Engineer: The target is a WGR domain-containing protein from Campylobacterales, possibly a single domain of it: MKTTLKRTVNGKERYYVLELIGNLFNEYLVIRTYGAYTNSKPTRVISEMYPTLIKAKEAMETILHEKQKRGYAYAQQ

The starting binder is a 125-residue nanobody: QVQLVETGGGLVQAGGSLRLSCAASGRTISTYGMAWFRQAPGTEREFVALIFPNGLILYADSVKGRFVISRDNDKNMAYLQMNSLKSEDTAIYYCGAGNEVDISPSGVHFPVDYWGQGTQVTVSS

Computed backbone of the complex, before any changes:
């Protein structure tokens, strides 16, 4: 599961990507990747592991809500 | 706890190739970024390459085009294929695992949570 948000700050378009990756042992990884579209590489990538799908989805929803409050919008609707 | 063990180091002539392996135990590496660092005598440990769980791959400029990082989550292994080796590649190579990376024009900062013991690579002319 992958969600991309975007925002324009001081004339520069920035992205914020959220990814959810699960494994066969019911471990769930939420990966946050962000940067400027003008750069070939991200500014930062962070992964956090969650013991359940419910907790991982709650974390993603919290992050999405906070980013949208700060002016991020879905990049692909 | 994650334990990392590097293998595959050795003596090689300039222009040659080596493949380093990093075997992990204790936990699956599927949730970690895996990286290679190196340290020559009298220098600080320097970043070489990184592969993150989402497929992001980064290289130091000095090795770009010559080294290839990869991982095999099923075998719990990370690899560094080193081609076209030069004398300046001589160092102890360390495998590291972590979960965040910062990228700037001045370089890559990857805080390492778990280090291997290192494997010596020596490139002779």
């Amino acid at each position: 599961m992958k969600t991309t948000l975007k925002r324009t700050v001081n004339g520069k378009e920035r992205y914020y990507v959220l990814e959810l990756i699960g494994n066969l042992f019911n471990e769930y990884l939420v990966i946050r990747t962000y940067g400027a579209y003008t750069n070939s590489k991200p500014t930062r990538v962070i992964s956090e592991m969650y013991p359940t799908l419910i907790k991982a989805k709650e974390a993603m929803e919290t992050i999405l809500h906070e980013k949208q409050k700060r002016g991020y919008a879905y990049a692909q609707q | 706890q994650v334990q990392l063990v590097e293998t595959g180091g050795g003596l090689v002539q300039a222009g040659g190739s080596l493949r380093l392996s990093c075997a992990a135990s204790g936990r699956t590496i599927s949730t970690y970024g895996m990286a290679w660092f190196r340290q020559a005598p009298g220098t600080e440990r320097e970043f070489v390459a990184l592969i993150f769980p989402n497929g992001l791959i980064l290289y130091a400029d000095s090795v770009k085009g010559r080294f290839v990082i990869s991982r095999d989550n099923d075998k719990n292994m990370a690899y560094l294929q080193m081609n076209s080796l030069k004398s300046e590649d001589t160092a102890i190579y360390y495998c590291g695992a972590g979960n965040e990376v910062d990228i700037s024009p001045s370089g890559v900062h990857f805080p390492v949570d778990y280090w291997g013991q290192g494997t010596q690579v020596t490139v002779s002319s």

Where does it sit?

Analyst: On strands carrying target E19, L29, I31 and T43 to S47, and the loop holding K41 and P42. The binder's CDR3 pairs backbone to backbone with the T43 to S47 strand, while CDR1 and CDR2 cover the adjoining side chains. Numbering is sequential along each chain, without an antibody scheme. Structures and changes in binding alike are computed, not measured.

Engineer: Take each variant against the parent, the best design so far. How would F52N in CDR2 change the interaction?

Analyst: It is predicted to weaken it. Binder F52 rests on target V45, and with asparagine no reliable placement emerges. A small polar group probably covers that greasy patch poorly.

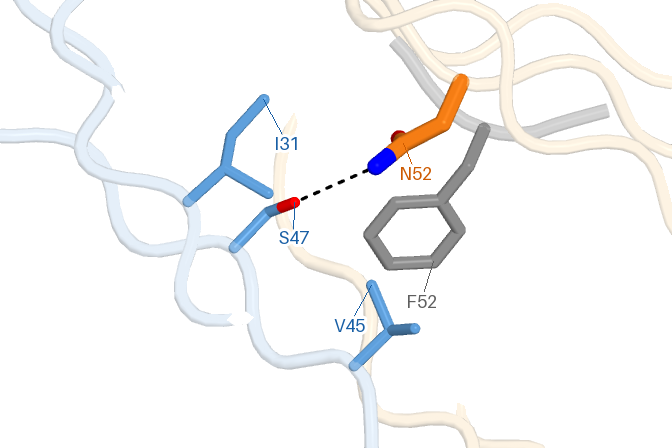
F52N near target I31, V45 and S47, with the old side chain gray, the new one orange and target residues blue. Throughout, dashed lines are the polar contacts of just the one model drawn; only those that persist from model to model count as bonds in the text.

Engineer: Does P53K, next door, give the target a stronger partner?

Analyst: No, a far weaker one is predicted. The proline touches target L29, while the lysine variant has no dependable docking. A charge against leucine may be costly.

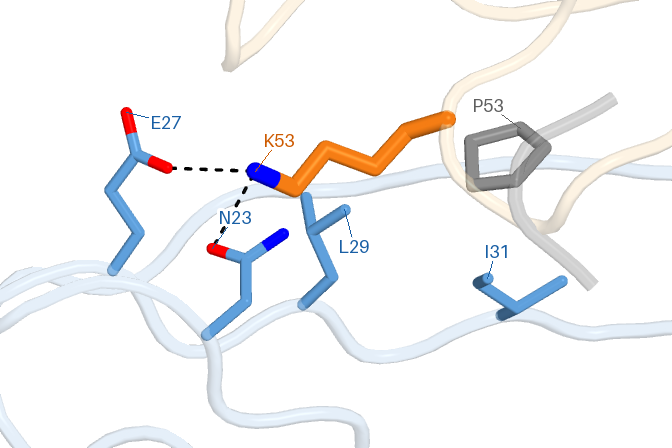
P53K with target N23, E27, L29 and I31.

Engineer: Is the E100G variant, in CDR3, a poorer binder?

Analyst: No, an equivalent one in the model, so the parent stays. Glycine gives up a salt bridge to target R44 and only grazes V45 and I46, and binder N99 loses a contact with target S47. The bridge apparently contributes little overall.

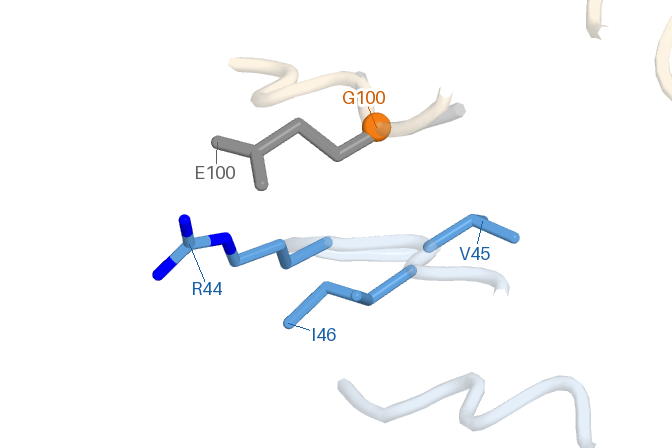
E100G with target R44, V45 and I46.

Engineer: What would T31V do in CDR1?

Analyst: It is expected to strengthen binding, and becomes the parent. Threonine touches target L29, and valine meets both L29 and E27. Trading a hydroxyl for a methyl keeps the shape and plausibly suits the neighboring leucine.

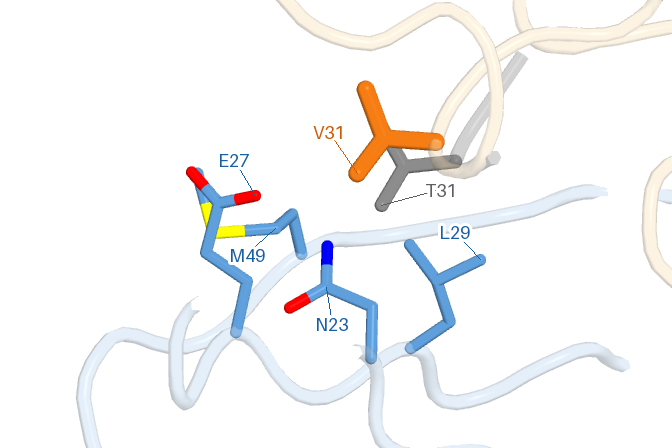
T31V with target N23, E27, L29 and M49.

Engineer: Does I103P in CDR3 make a stronger partner?

Analyst: No, a much weaker one by prediction, with no trustworthy pose. Isoleucine lies against target K41 and P42 and forms a backbone hydrogen bond with T43. Proline lacks an amide hydrogen and constrains the backbone, which could disrupt that pairing.

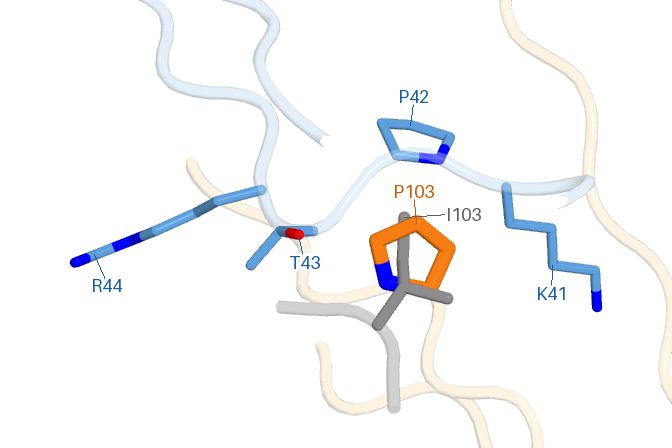
I103P with target K41, P42, T43 and R44.

Engineer: Is D102A, just before it, a poorer binder?

Analyst: No, it is computed to be equivalent, and the parent stands. Aspartate forms a salt bridge with target R44, whereas alanine just brushes T43 and R44. This bridge also looks dispensable, perhaps because water competes for it.

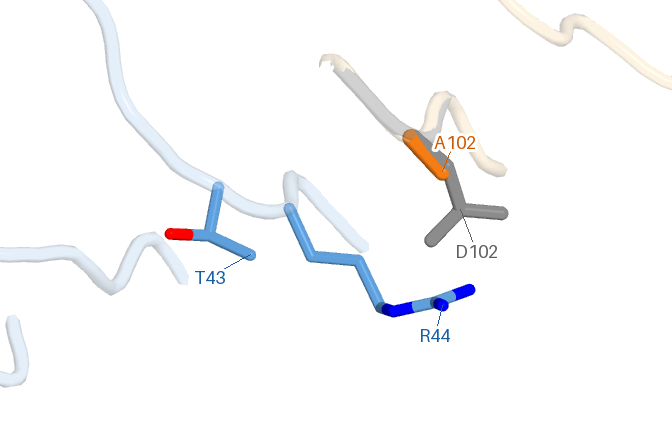
D102A with target T43 and R44.

Engineer: How would N54T in CDR2 affect the interaction?

Analyst: It would weaken it sharply, the prediction says. Asparagine hydrogen-bonds to target E19 and leans on I31, but the threonine variant cannot be placed with confidence. Its shorter, branched side chain may not reproduce that geometry.

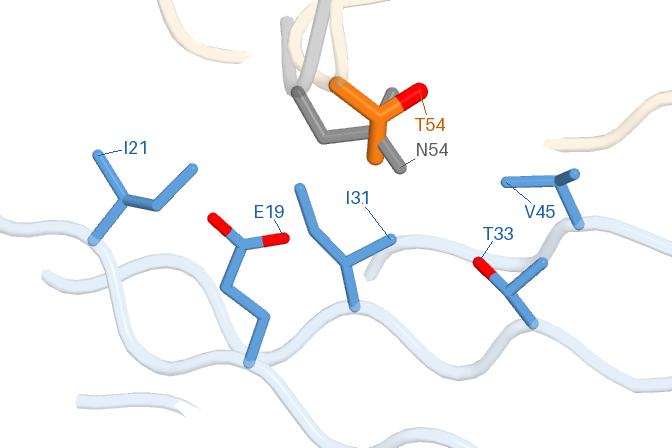
N54T with target E19, I21, I31, T33 and V45.

Engineer: Does L56M, in the same loop, give a stronger partner?

Analyst: No, a comparable one is expected, and it is not kept. Both side chains cover target P42 and V45, though binder E100 loses some contact with target R44. Either hydrophobic residue seems adequate.

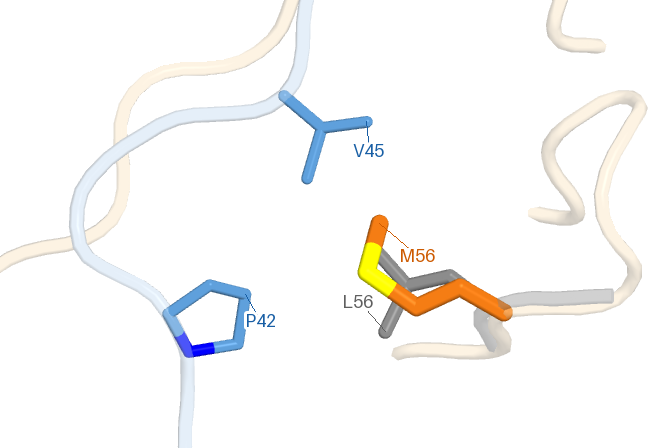
L56M with target P42 and V45.

Engineer: Is the P53M variant a poorer binder?

Analyst: No, it is modelled as about equal, so proline stays. Methionine keeps target L29 and reaches I31 and S47. Binder R27 picks up target M49, while binder E100 loses some contact with target R44. The ring is evidently not essential, but the wider reach brings no gain.

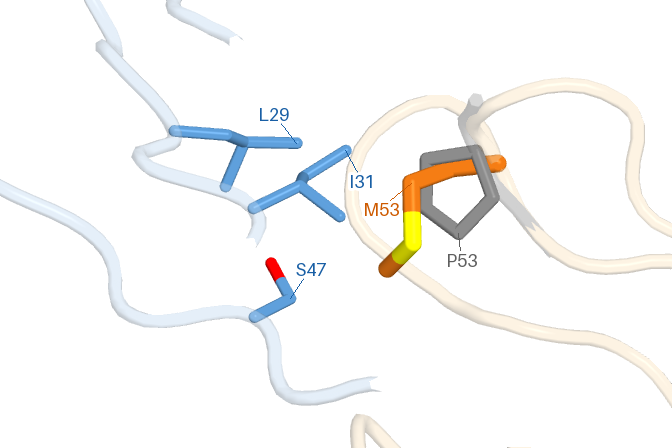
P53M with target L29, I31 and S47.

Engineer: What would N54Y do?

Analyst: It is predicted to weaken binding. Tyrosine spreads over target I21, L29 and I31 but drops the E19 hydrogen bond. Binder V31 gains a backbone hydrogen bond to target S47 and contact with M49, while binder R27 loses its salt bridge to target E27. The added surface apparently cannot repay the lost polar bonds.

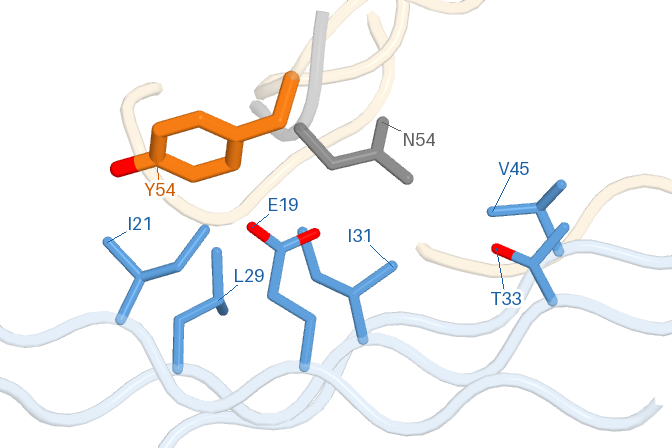
N54Y with target E19, I21, L29, I31, T33 and V45.

Engineer: Does T28F in CDR1 offer a stronger partner?

Analyst: No, an equivalent one by computation, leaving the parent unchanged. Both residues touch target F25, and the bridge from binder R27 to target E27 disappears. Any benefit from pairing the rings may be offset by that loss.

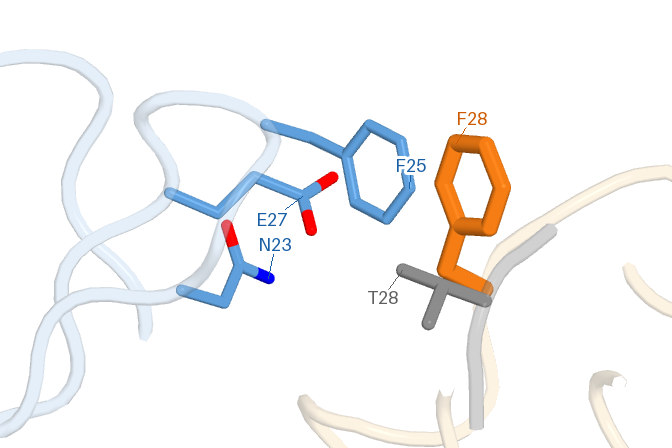
T28F with target N23, F25 and E27.

Engineer: Is N54F a poorer binder?

Analyst: Yes, far poorer in the prediction, with no settled pose. Phenylalanine has no side-chain donor to replace asparagine's bond to target E19, and its bulk may not fit.

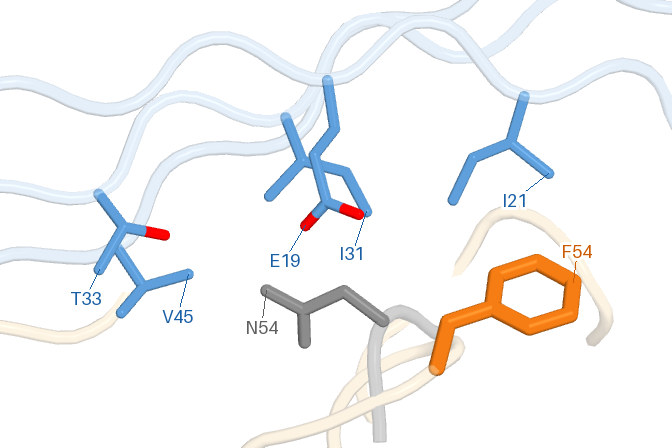
N54F with target E19, I21, I31, T33 and V45.

Engineer: And how would N54K change things?

Analyst: It is expected to weaken binding greatly, again without a credible placement. Lysine could in principle pair with target E19, so opposite charge is not enough. Asparagine's compact shape and bonding geometry seem to matter together.

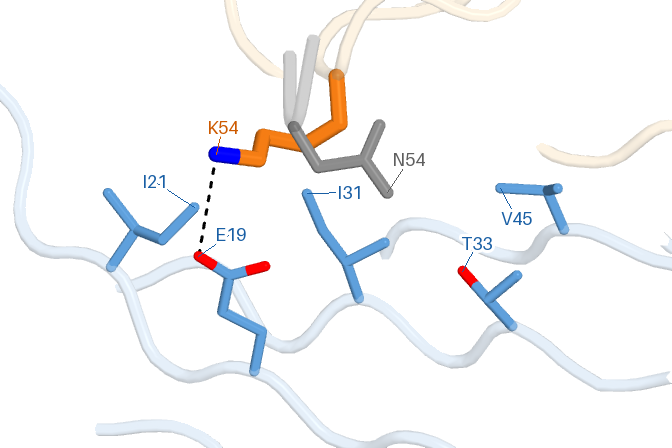
N54K with target E19, I21, I31, T33 and V45.

Engineer: Does F52W give the target a stronger partner?

Analyst: Yes, a stronger one is predicted, and it is the new parent. Phenylalanine here touches target V45 and S47. Tryptophan keeps V45, extends to I31 and hydrogen-bonds to S47, while binder I103 gains target T43. A broad ring with an NH donor plausibly suits a hydrophobic patch edged by serine.

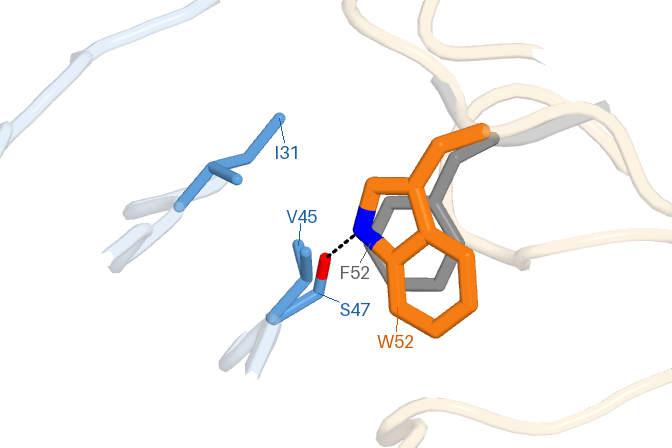
F52W with target I31, V45 and S47.

Engineer: Is I103Q a poorer binder?

Analyst: Yes, poorer as modelled. Glutamine retains the backbone bond to target T43 and contact with K41, and adds a hydrogen bond to the P42 backbone. Binder W52 also gains contact with target S47. But isoleucine's snug fit against P42 and T43 goes, suggesting nonpolar contact is worth more here.

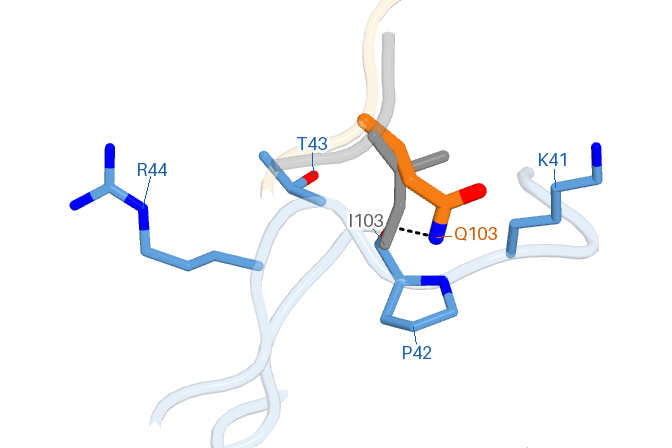
I103Q with target K41, P42, T43 and R44.

Engineer: How would N99D in CDR3 alter the interaction?

Analyst: It is computed to weaken it severely. Asparagine pairs backbone to backbone with target S47, and the aspartate variant yields no convincing pose. The shapes are similar, so the new charge or the lost amide donor is the likely cause.

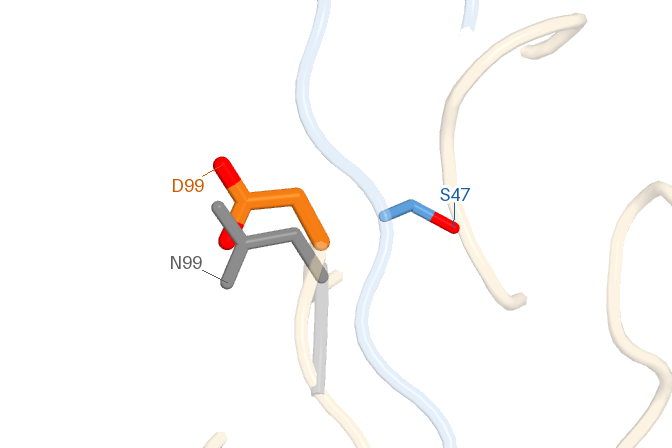
N99D laid onto the earlier design's pose, with target S47.

Engineer: Does P53I make a stronger partner?

Analyst: No, a far weaker one is expected. Isoleucine keeps target L29 and adds I31, and binder R27 reaches target M49. Binder W52, though, gains target I46 while losing I31 and its hydrogen bond to S47. The branched side chain may displace the tryptophan. Methionine was tolerated, but beside F52, so the comparison is imperfect.

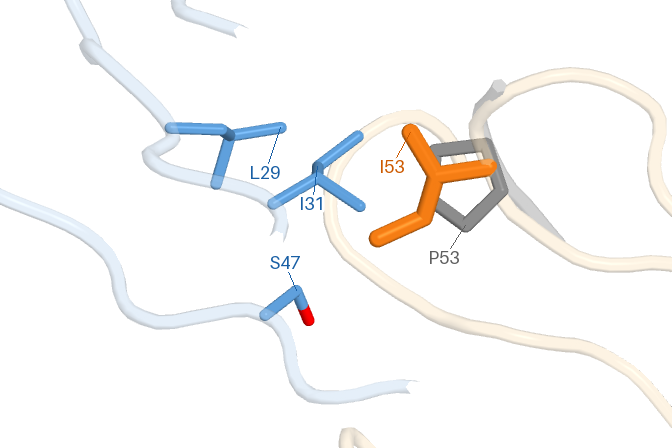
P53I with target L29, I31 and S47.

Engineer: Is N99G a poorer binder?

Analyst: Yes, the prediction is poorer. The backbone bond to target S47 survives, and binder W52 gains contact with that serine, so the contacts don't explain the drop. Glycine might loosen the loop.

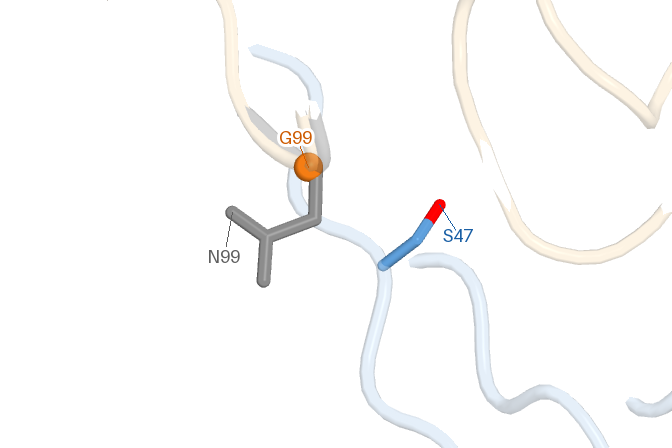
N99G with target S47.

Engineer: What would E100V do?

Analyst: It is predicted to strengthen binding, and is carried forward. Valine keeps contact with target R44 and I46 without the salt bridge, though binder I103 loses its side-chain contact with target T43. Since glycine was neutral in an earlier parent, the gain probably reflects valine's nonpolar surface and preference for strands, beyond simply removing charge.

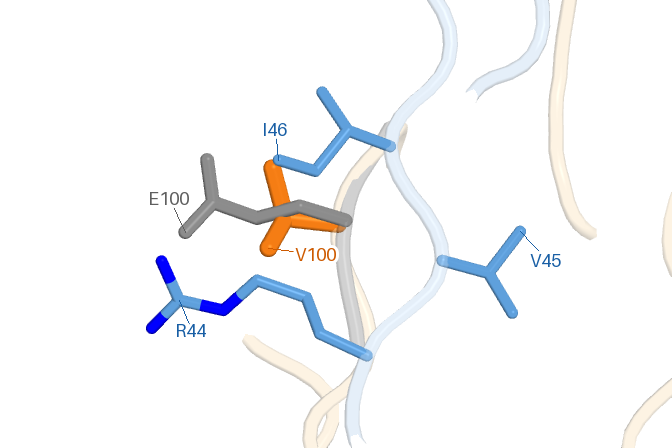
E100V with target R44, V45 and I46.

Engineer: Which design is best overall?

Analyst: T31V/F52W/E100V, predicted to bind far better than the start, with moderate confidence in its interface: QVQLVETGGGLVQAGGSLRLSCAASGRTISVYGMAWFRQAPGTEREFVALIWPNGLILYADSVKGRFVISRDNDKNMAYLQMNSLKSEDTAIYYCGAGNVVDISPSGVHFPVDYWGQGTQVTVSS

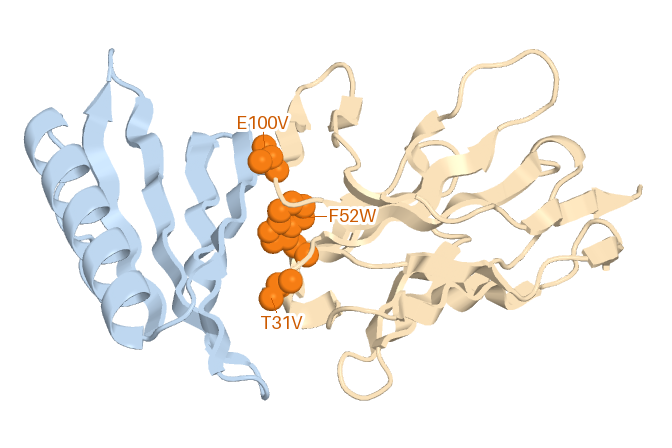
The final complex, with the target pale blue, the binder pale orange and side chains that differ from the start as orange spheres.

Engineer: So what does this target want from a binder?

Analyst: The predictions favor a CDR3 whose residues 99, 101 and 103 pair their backbones with target S47, V45 and T43. Along it, they prefer asparagine at 99, valine at 100 beside target I46, and isoleucine at 103 against target K41 and P42. In CDR2 they favor tryptophan at 52, covering target I31 and V45 and bonding to S47, proline at 53 on target L29, and asparagine at 54 for target E19. Valine is preferred at binder 31, although its contacts do not persist in the final model.

Binder positions 28, 56 and 102 tolerate the replacements tried, and neither salt bridge to target R44 appears necessary on its own. The predictions argue against asparagine at 52, lysine or isoleucine at 53, every replacement tried at 54, aspartate or glycine at 99, and proline or glutamine at 103.